Changes to a nanobody designed against dTDP-4-dehydrorhamnose 3,5-epimerase

The target is a bacterial dTDP-4-dehydrorhamnose 3,5-epimerase: MNVRKTAIEGVLVFEPKVYPDVRGRFYEGWRANAYQEAGILDAFVQDNLSISKKNVLRGLHVHHRQGQMVSIIEGQVLDVVVDVRPHSPTFRQHLCFELSSDTPQQIYMPPGYAHGFYVRSEQAILHYKATRYYDPSEEEGIAWNDPTLAIAWPTGAPILSERDQGFLPLNA

The starting nanobody, numbered sequentially rather than by an antibody scheme, is: QVQLQESGGGLVQAGGSLRLSCVASGRPLSTLINVWFRQAPGKERKFVAAIKGDQTAYAESVKGRFTISRDNAKNTVHLQMNSLKPEDTAVYYCHSQPIRGRGQYWGKGTQVTVSS

Predicted complex (target, then binder):
């Protein structure tokens, strides 16, 4: 398991070792001590899956008390993490990750960061591990196309839920 | 728990104006994001405008012509539609969602028809 820090404090990338052979490939989908040794002290208590078709964009979603570990099981997505902490030295900065089931990565974000993704493949299956049980009262939304964030999404016309379409830009 | 009722639709000539209203009950507007969507015949429902506190957002096709506003005392959201075009013809839906949480509430819609 390779572990990388990013330009945004607290956002970590985990890269499992992949073992190919004539049948396909094998890798560890989860290894608890790797995350603990990287400083993630909360236990992960809930797993969620999303199954999305091409051109879908989900987000941006903020969970104020829940950390998340995001990985891809099938497909290819542009995954985006935004620092929305008002006093952070990286406030309003974002990171883009090309997540592909062919090259497994796990992206950790602490509570209070914004997350979204755009589906490039015909289908994408994302797996989320959460450090707290889902609490809708702690979830908030930010517009995917916030002009101050200036996220370079592959399209200006993604498929969004009606909920996500209603989000407004991050308040200055 | 939130109920929404639209009004103010009707028939108007191109270049005219209409003002839609949406009365909310069950929760204060200050706890909600309020959105107008519209659906033309045979088309998917499309975003028009949203308001959260004093922040607003608009679809590109309506910027400069439509204004969303709210009256918290009357728990009412308005959509002022100016310089109307035939392509604005649609059923207009009031939509609300909490600032935090996943609830979604829809009105029954009000017809707007813009004749040439």
């Amino acid at each position: 398991m390779n572990v990388r820090k990013t330009a945004i404090e607290g956002v970590l990338v985990f890269e499992p070792k992949v073992y190919p052979d004539v049948r396909g490939r094998f890798y560890e989908g989860w290894r608890a001590n790797a995350y603990q040794e990287a400083g993630i002290l909360d236990a992960f208590v809930q797993d969620n899956l999303s199954i999305s078709k091409k051109n879908v964009l989900r987000g941006l979603h903020v969970h104020h008390r829940q950390g998340q570990m995001v990985s891809i099981i099938e497909g290819q997505v542009l995954d985006v993490v935004v620092d929305v902490r008002p006093h952070s030295p990286t406030f309003r900065q974002h990171l883009c990750f090309e997540l592909s089931s062919d090259t497994p990565q796990q992206i950790y974000m602490p509570p209070g960061y914004a997350h979204g993704f755009y589906v490039r493949s015909e289908q994408a299956i994302l797996h989320y591990k959460a450090t707290r049980y889902y609490d809708p009262s702690e979830e908030e939304g930010i517009a995917w196309n916030d002009p101050t964030l200036a996220i370079a999404w592959p399209t200006g016309a993604p498929i969004l839920s009606e909920r996500d379409q209603g989000f407004l830009p991050l308040n200055a | 728990q939130v109920q929404l009722q639209e009004s103010g639709g009707g028939l108007v000539q191109a270049g005219g104006s209409l003002r839609l209203s949406c009365v909310a009950s069950g929760r204060p507007l200050s706890t909600l994001i309020n959105v107008w969507f519209r659906q033309a015949p045979g088309k998917e429902r499309k975003f028009v405008a949203a308001i959260k506190g004093d922040q607003t957002a608009y679809a590109e096709s309506v910027k400069g012509r439509f204004t969303i506003s709210r009256d918290n005392a009357k728990n009412t959201v308005h959509l002022q539609m100016n310089s109307l075009k035939p392509e604005d013809t649609a059923v207009y839906y009031c939509h609300s969602q909490p600032i935090r949480g996943r609830g979604q509430y829809w009105g029954k819609g009000t017809q707007v028809t813009v004749s040439s």

All structures and binding effects described here are computed, not measured.

Round 1 considers V35->F, A50->V and H95->S in the binder. V35 (CDR1) grazes target G166, A50 (CDR2) grazes target G166 and L168, and H95 (CDR3) makes no consistent contact. The changes greatly worsen predicted binding, and the starting design remains the incumbent. No reliable complex emerges, perhaps because larger side chains at 35 and 50 crowd the target backbone.

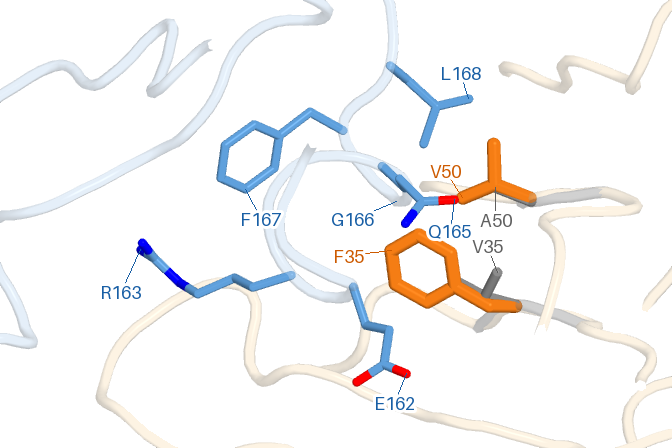
A50->V and V35->F overlaid on the earlier pose near target G166 and L168, with old side chains gray, new ones orange and target residues blue. Dashes in these pictures mark polar contacts in a single prediction; the text goes by what most predictions agree on, which may be fewer bonds.

Round 2 tries Q55->R and R102->N. Q55 (CDR2) touches target L168 and N171 and hydrogen-bonds to the P169 backbone. R102 (CDR3) hydrogen-bonds to target Y134 and forms a salt bridge with E139, but lies against the like-charged R163. Relative to the incumbent, which stays, predicted binding is about the same. R55 keeps the L168 and P169 contacts, while N102 rests against target P136. Relief of repulsion may offset the lost bonds.

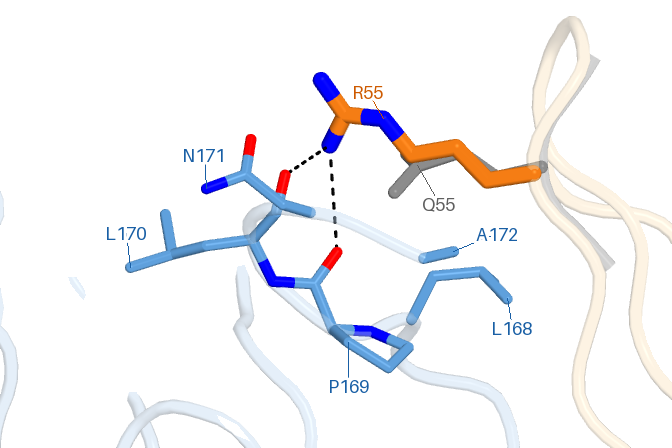
Q55->R beside target L168, P169 and N171.

Round 3 repeats Q55->R and R102->N and adds G103->Q, at a CDR3 position with no stable target contact. Modelled binding holds steady, and nothing is kept. N102 now hydrogen-bonds to target Y134, and binder I99 meets target E140. Q103 makes no lasting contact, consistent with its adding little.

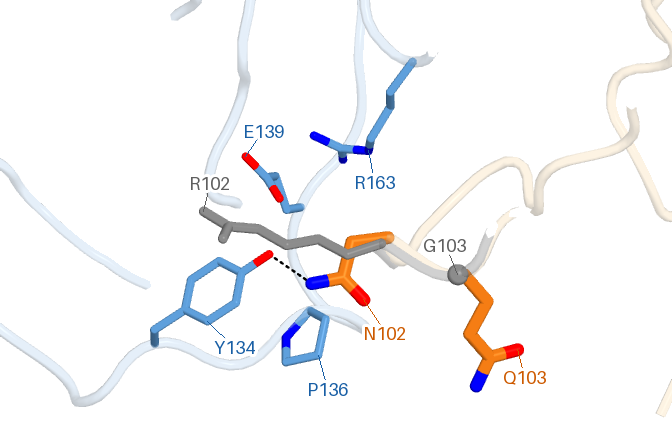
R102->N and G103->Q near target Y134, P136, E139 and R163.

Round 4 combines I33->N, K52->R and R102->N. I33 (CDR1) skims target G166, F167 and L168, and K52 (CDR2) pairs with target E140 and touches L168. For predicted binding the set is beneficial, and it becomes the incumbent. N33 and binder Q97 hydrogen-bond to the target G166 backbone. R52 keeps the lysine's contacts and bonds to the target P169 backbone, which binder Q55 releases, while N102 bonds to target Y134. Satisfying exposed backbone groups plausibly helps, though no single change can be credited.

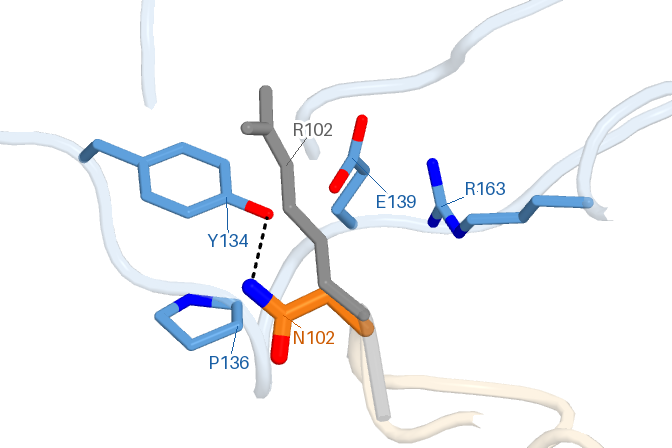
R102->N among target Y134, P136, E139 and R163.

Round 5 makes R52->F and G101->R. R52 engages target E140, L168 and P169, while the backbone of G101 (CDR3) hydrogen-bonds to target P136, E139 and R163. The variant is predicted to bind far less strongly and is dropped. Its placement is uncertain. Phenylalanine cannot make arginine's polar bonds, and so close a backbone approach at 101 may leave no room for a side chain.

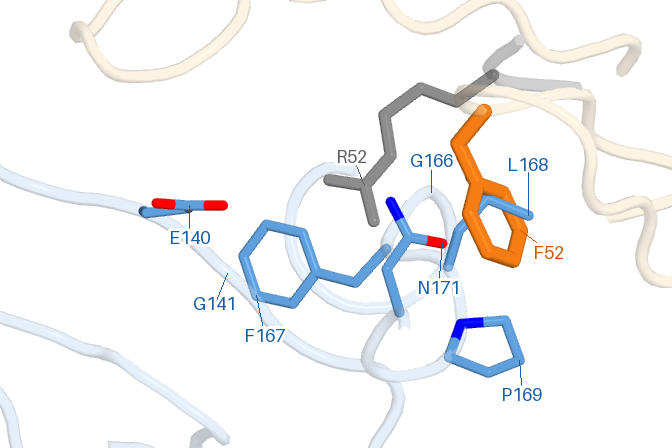
R52->F overlaid on the earlier pose near target E140, L168 and P169.

Round 6 examines Q55->R and N102->P. Q55 now touches target L168 and bonds to N171, while N102 bonds to target Y134 and touches P136. Computed binding is essentially unaffected, so the incumbent stands. R55 bonds to the backbone of target P169 and L170, but P102 retains only P136, and binder N33 and R52 lose their bonds to the target backbone. Gains and losses may cancel.

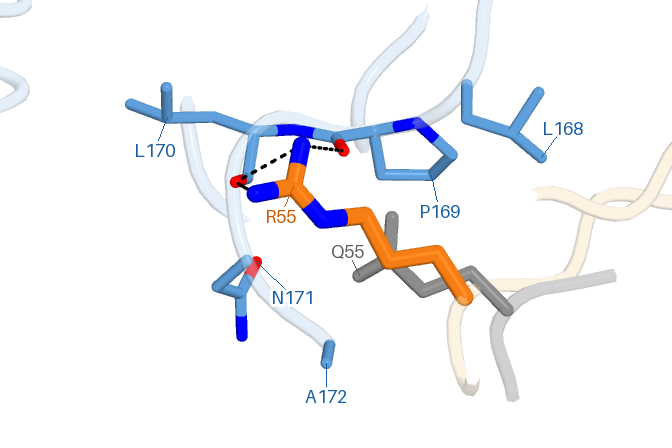
Q55->R along target L168 to A172.

Round 7 considers R52->F, G101->N and N102->R, at positions that bond to target E140 and P169, to P136, E139 and R163, and to Y134, respectively. Predicted binding worsens sharply, and the set is discarded. The model finds no dependable arrangement. The starting design accommodates R102, so suspicion falls on the changes at 52 and 101.

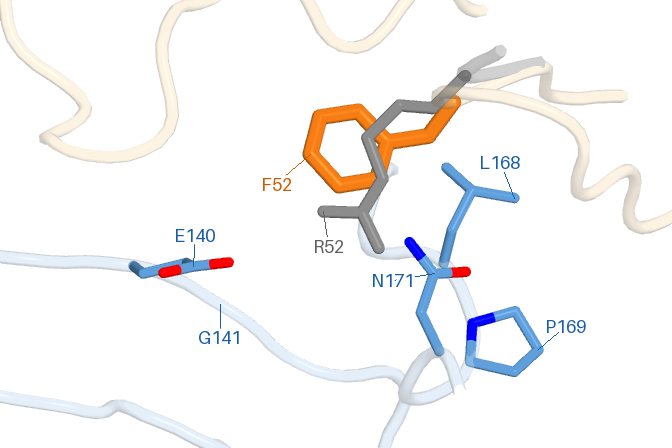
R52->F superposed on the earlier pose beside target E140, L168 and P169.

Round 8 introduces T56->D and N102->D. T56 (CDR2) lightly brushes target L168, and N102 contacts target Y134 and P136. Relative to the incumbent, predicted binding deteriorates, and neither is kept. D56 remains marginal, D102 loses the Y134 bond, and binder N33, R52 and Q97 lose bonds to target G166 or P169. Added negative charge may suit this acidic surface poorly, especially near target E139.

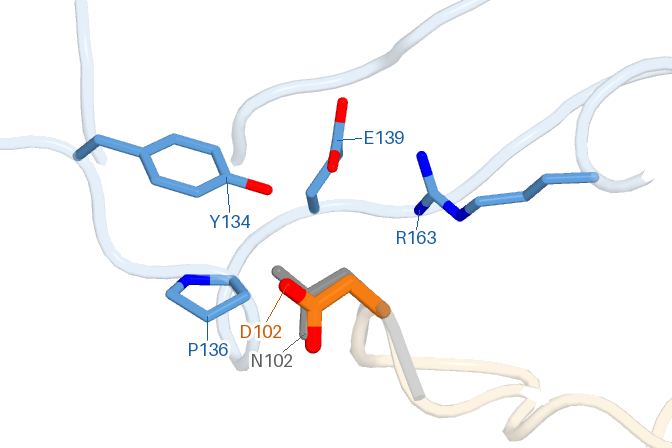
N102->D near target Y134, P136, E139 and R163.

Round 9 tests I51->V, Q55->F and I99->S. I51 (CDR2) grazes target L168, Q55 contacts L168 and N171, and I99 (CDR3) leans on target E140. Modelled binding falls far below that of the incumbent, which stays. V51 remains peripheral, F55 covers target L168, P169 and A172, and S99 makes a backbone bond with target G141. However, binder A50 loses target L168, and R52 loses E140 and P169, suggesting that the new contacts come at the expense of CDR2's fit.

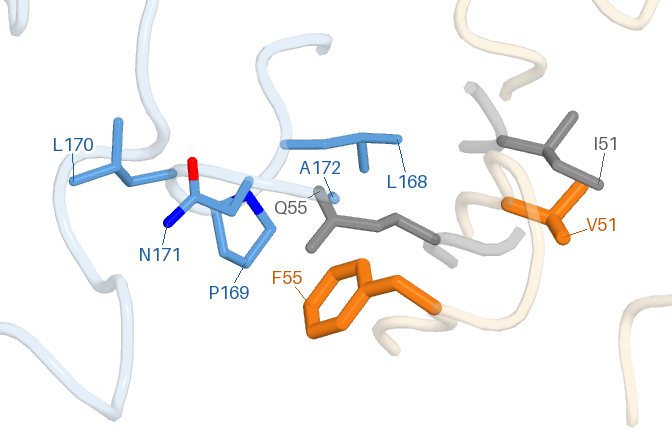
Q55->F and I51->V beside target L168, P169 and A172.

Round 10 pairs Q55->R with G103->Q. Q55 contacts target L168 and N171, while G103 has no regular partner. The pair is beneficial for predicted binding and is carried forward. R55 lies along target L168, L170 and N171 and bonds to the P169 and L170 backbone, although binder R52 loses its P169 bond. Q103 stays off the target, but binder R100 gains contact with target E139, and N102 with R163. Arginine's reach may help, but its earlier neutral combinations suggest that context matters.

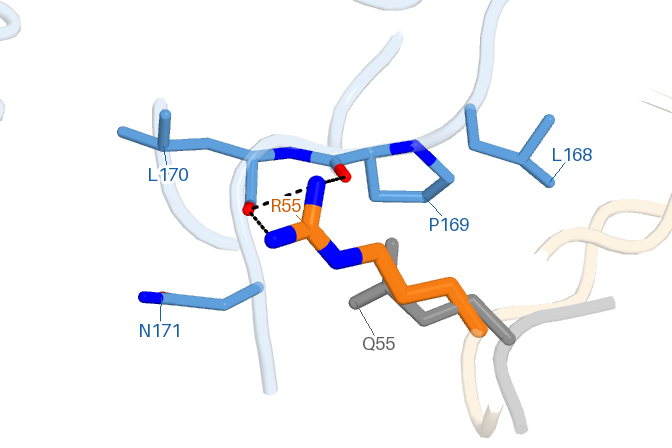
Q55->R beside target L168, P169, L170 and N171.

Round 11 makes L29->I, R55->V and T56->F. L29 (CDR1) has no consistent contact, R55 bonds to the backbone of target P169 and L170, and T56 skims target L168 and P169. The variant is predicted to bind more strongly and becomes the incumbent. V55 sits against target L168 and P169, I29 stays away, and F56 remains marginal. Compact hydrophobic contact may suit this leucine and proline, but the contacts do not fully explain the gain, since R55's bonds and the salt bridge from binder R52 to target E140 disappear.

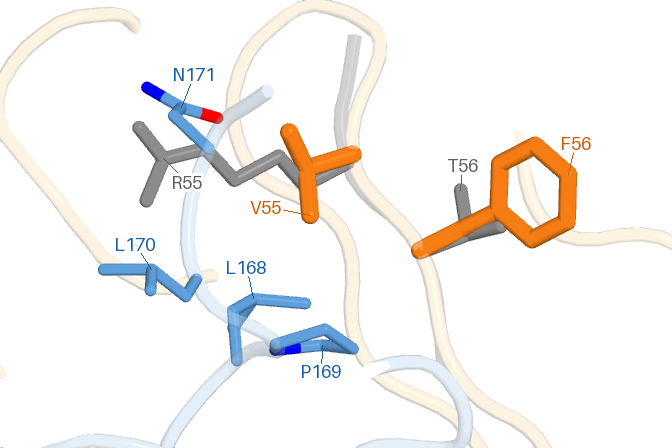
R55->V and T56->F near target L168 and P169.

Round 12 examines N33->Q, A50->Y and I99->R. N33 bonds to the target G166 backbone, both N33 and A50 touch target L168, and I99 touches target E140. Predicted binding is greatly diminished, and the set is dropped. The complex cannot be modelled with confidence. All these side chains grow, so crowding is plausible, particularly with tyrosine replacing alanine.

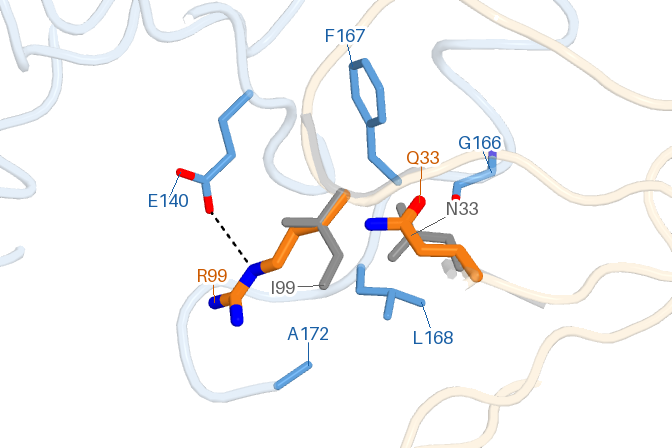
N33->Q and I99->R near target E140, G166 and L168.

Round 13 considers N33->D, A50->Q and I51->L. The old residues all border target L168, I51 only faintly, and N33 also bonds to G166. The changes markedly worsen computed binding and are not retained. No trustworthy pose results. Aspartate lacks asparagine's hydrogen-bond donor, and glutamine may be too large for position 50.

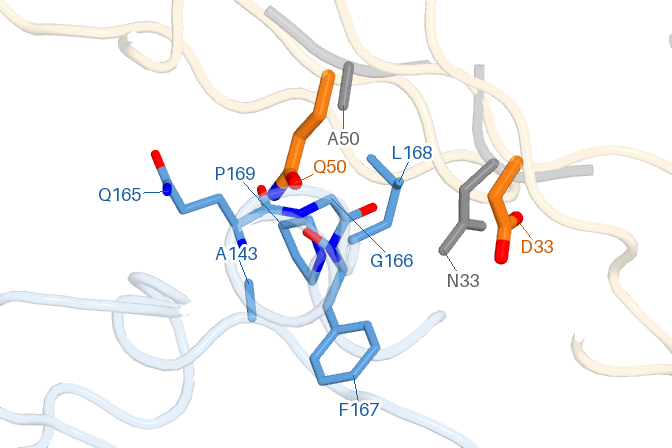
A50->Q and N33->D overlaid on the earlier pose near target G166, F167 and L168.

Round 14 tries V55->Q and A57->G. V55 rests against target L168 and P169, which A57 (CDR2) only brushes. Relative to the incumbent, predicted binding deteriorates greatly, and both are rejected. Q55 bonds to target N171 but gives up the hydrophobic contacts, and G57 merely grazes L168. Earlier incumbents carry Q55, so the size of the loss may also reflect glycine loosening the binder's backbone.

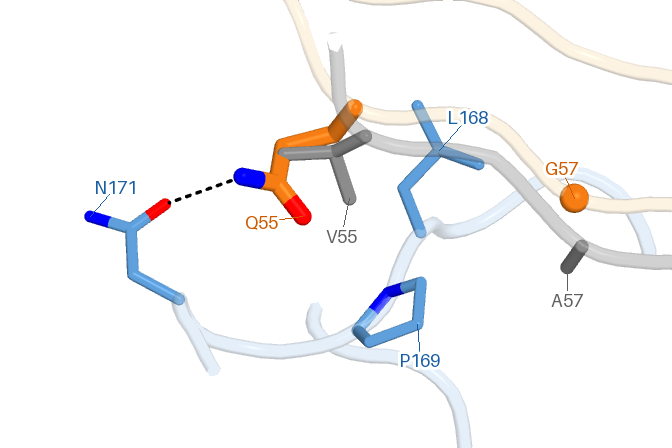
V55->Q and A57->G near target L168, P169 and N171.

Round 15 combines R52->I and R100->K. R52 now touches just target L168. R100 (CDR3) hydrogen-bonds to target H64, lies against S137 and E139, and forms a salt bridge with E140. Modelled binding drops steeply, leaving the incumbent in place. No clear binding mode is found. Lysine keeps the charge but may not bridge H64 and E140 as arginine's broad guanidinium group does, and the change at 52 could also contribute.

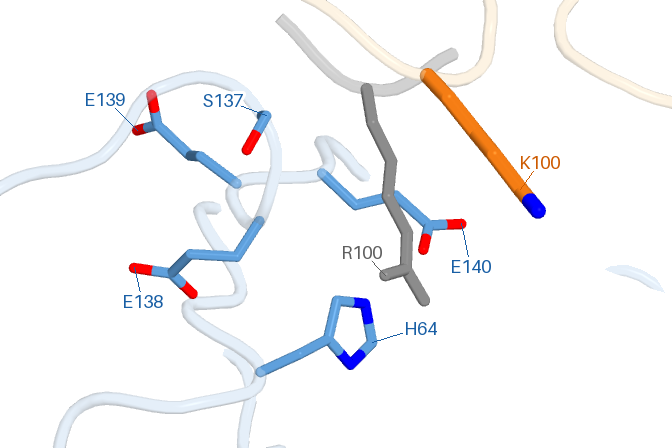
R100->K superposed on the earlier pose among target H64, S137, E139 and E140.

Round 16 introduces V35->T and N102->T. V35 sits against target G166, and N102 against target P136 and R163. For predicted binding the pair is highly detrimental, and it is set aside. There is no credible complex to explain why. Position 102 accepts varied residues elsewhere, which hints that a hydroxyl is unwelcome at the nonpolar contact of 35.

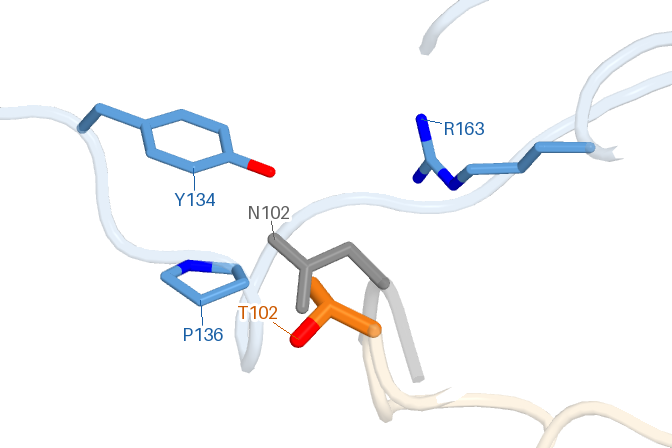
N102->T overlaid on the earlier pose near target Y134, P136 and R163.

Round 17 makes R52->F, V55->F and G101->L. R52 and V55 touch target L168, V55 also touches P169, and G101 bonds through its backbone to target P136, E139 and R163. The variant is expected to bind much less strongly and is dropped. Its position is unresolved, as in rounds 5 and 7. Each replaces G101 and also carries F52, so those effects cannot be separated.

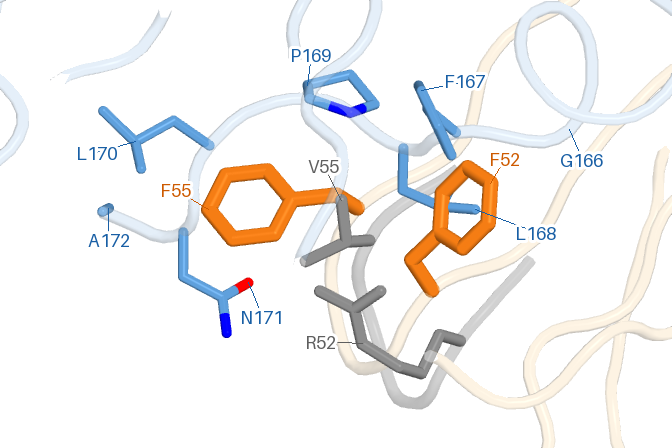
V55->F and R52->F overlaid on the earlier pose beside target L168 and P169.

Round 18 examines V35->A, V55->A and I99->R. V35 contacts target G166, V55 contacts L168 and P169, and I99 contacts E140. Predicted binding is diminished, and the incumbent is retained. The binder shifts: A35 meets target L168, A55 only grazes A172, and R99 skims E139 and E140 without a salt bridge. Binder F37 trades target E162 and Q165 for G166 and L168, and N33 loses its G166 bond. The valines may help hold the original alignment.

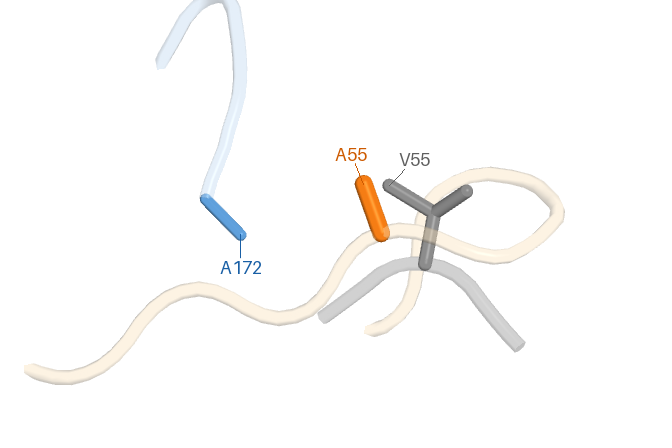
V55->A near target A172, with the old binder overlaid on the new pose.

The best design overall comes from round 11. It carries L29->I, I33->N, K52->R, Q55->V, T56->F, R102->N and G103->Q, has a confidently modelled interface, and is predicted to bind far better than the starting design: QVQLQESGGGLVQAGGSLRLSCVASGRPISTLNNVWFRQAPGKERKFVAAIRGDVFAYAESVKGRFTISRDNAKNTVHLQMNSLKPEDTAVYYCHSQPIRGNQQYWGKGTQVTVSS

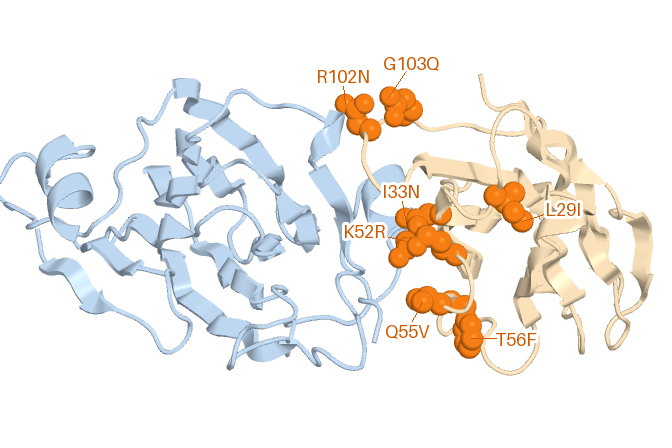
The whole final complex, with the target pale blue, the binder pale orange and side chains that differ from the start as orange spheres.

The predictions favor a binder whose CDR3 keeps R100 against target H64 and E140, G101 close to the backbone around target P136 and E139, and I99 beside target E140. Uncharged N102 suits target P136 and R163, while binder Q97 and Q104 also meet R163. Binder framework residues F37, R45, F47 and W106, never varied here, hold target E162 and Q165, with R45 forming a salt bridge to E162.

Along target G166 to P169, the predictions favor a short amide at binder position 33 for backbone bonding, small nonpolar residues at 35 and 50, arginine at 52 and valine at 55. They disfavor combinations that enlarge 50, replace R52 with a hydrophobic residue, replace V35, R100 or G101, or add aspartate at 33, 56 or 102. Because every round alters several residues, these preferences remain inferences from combinations.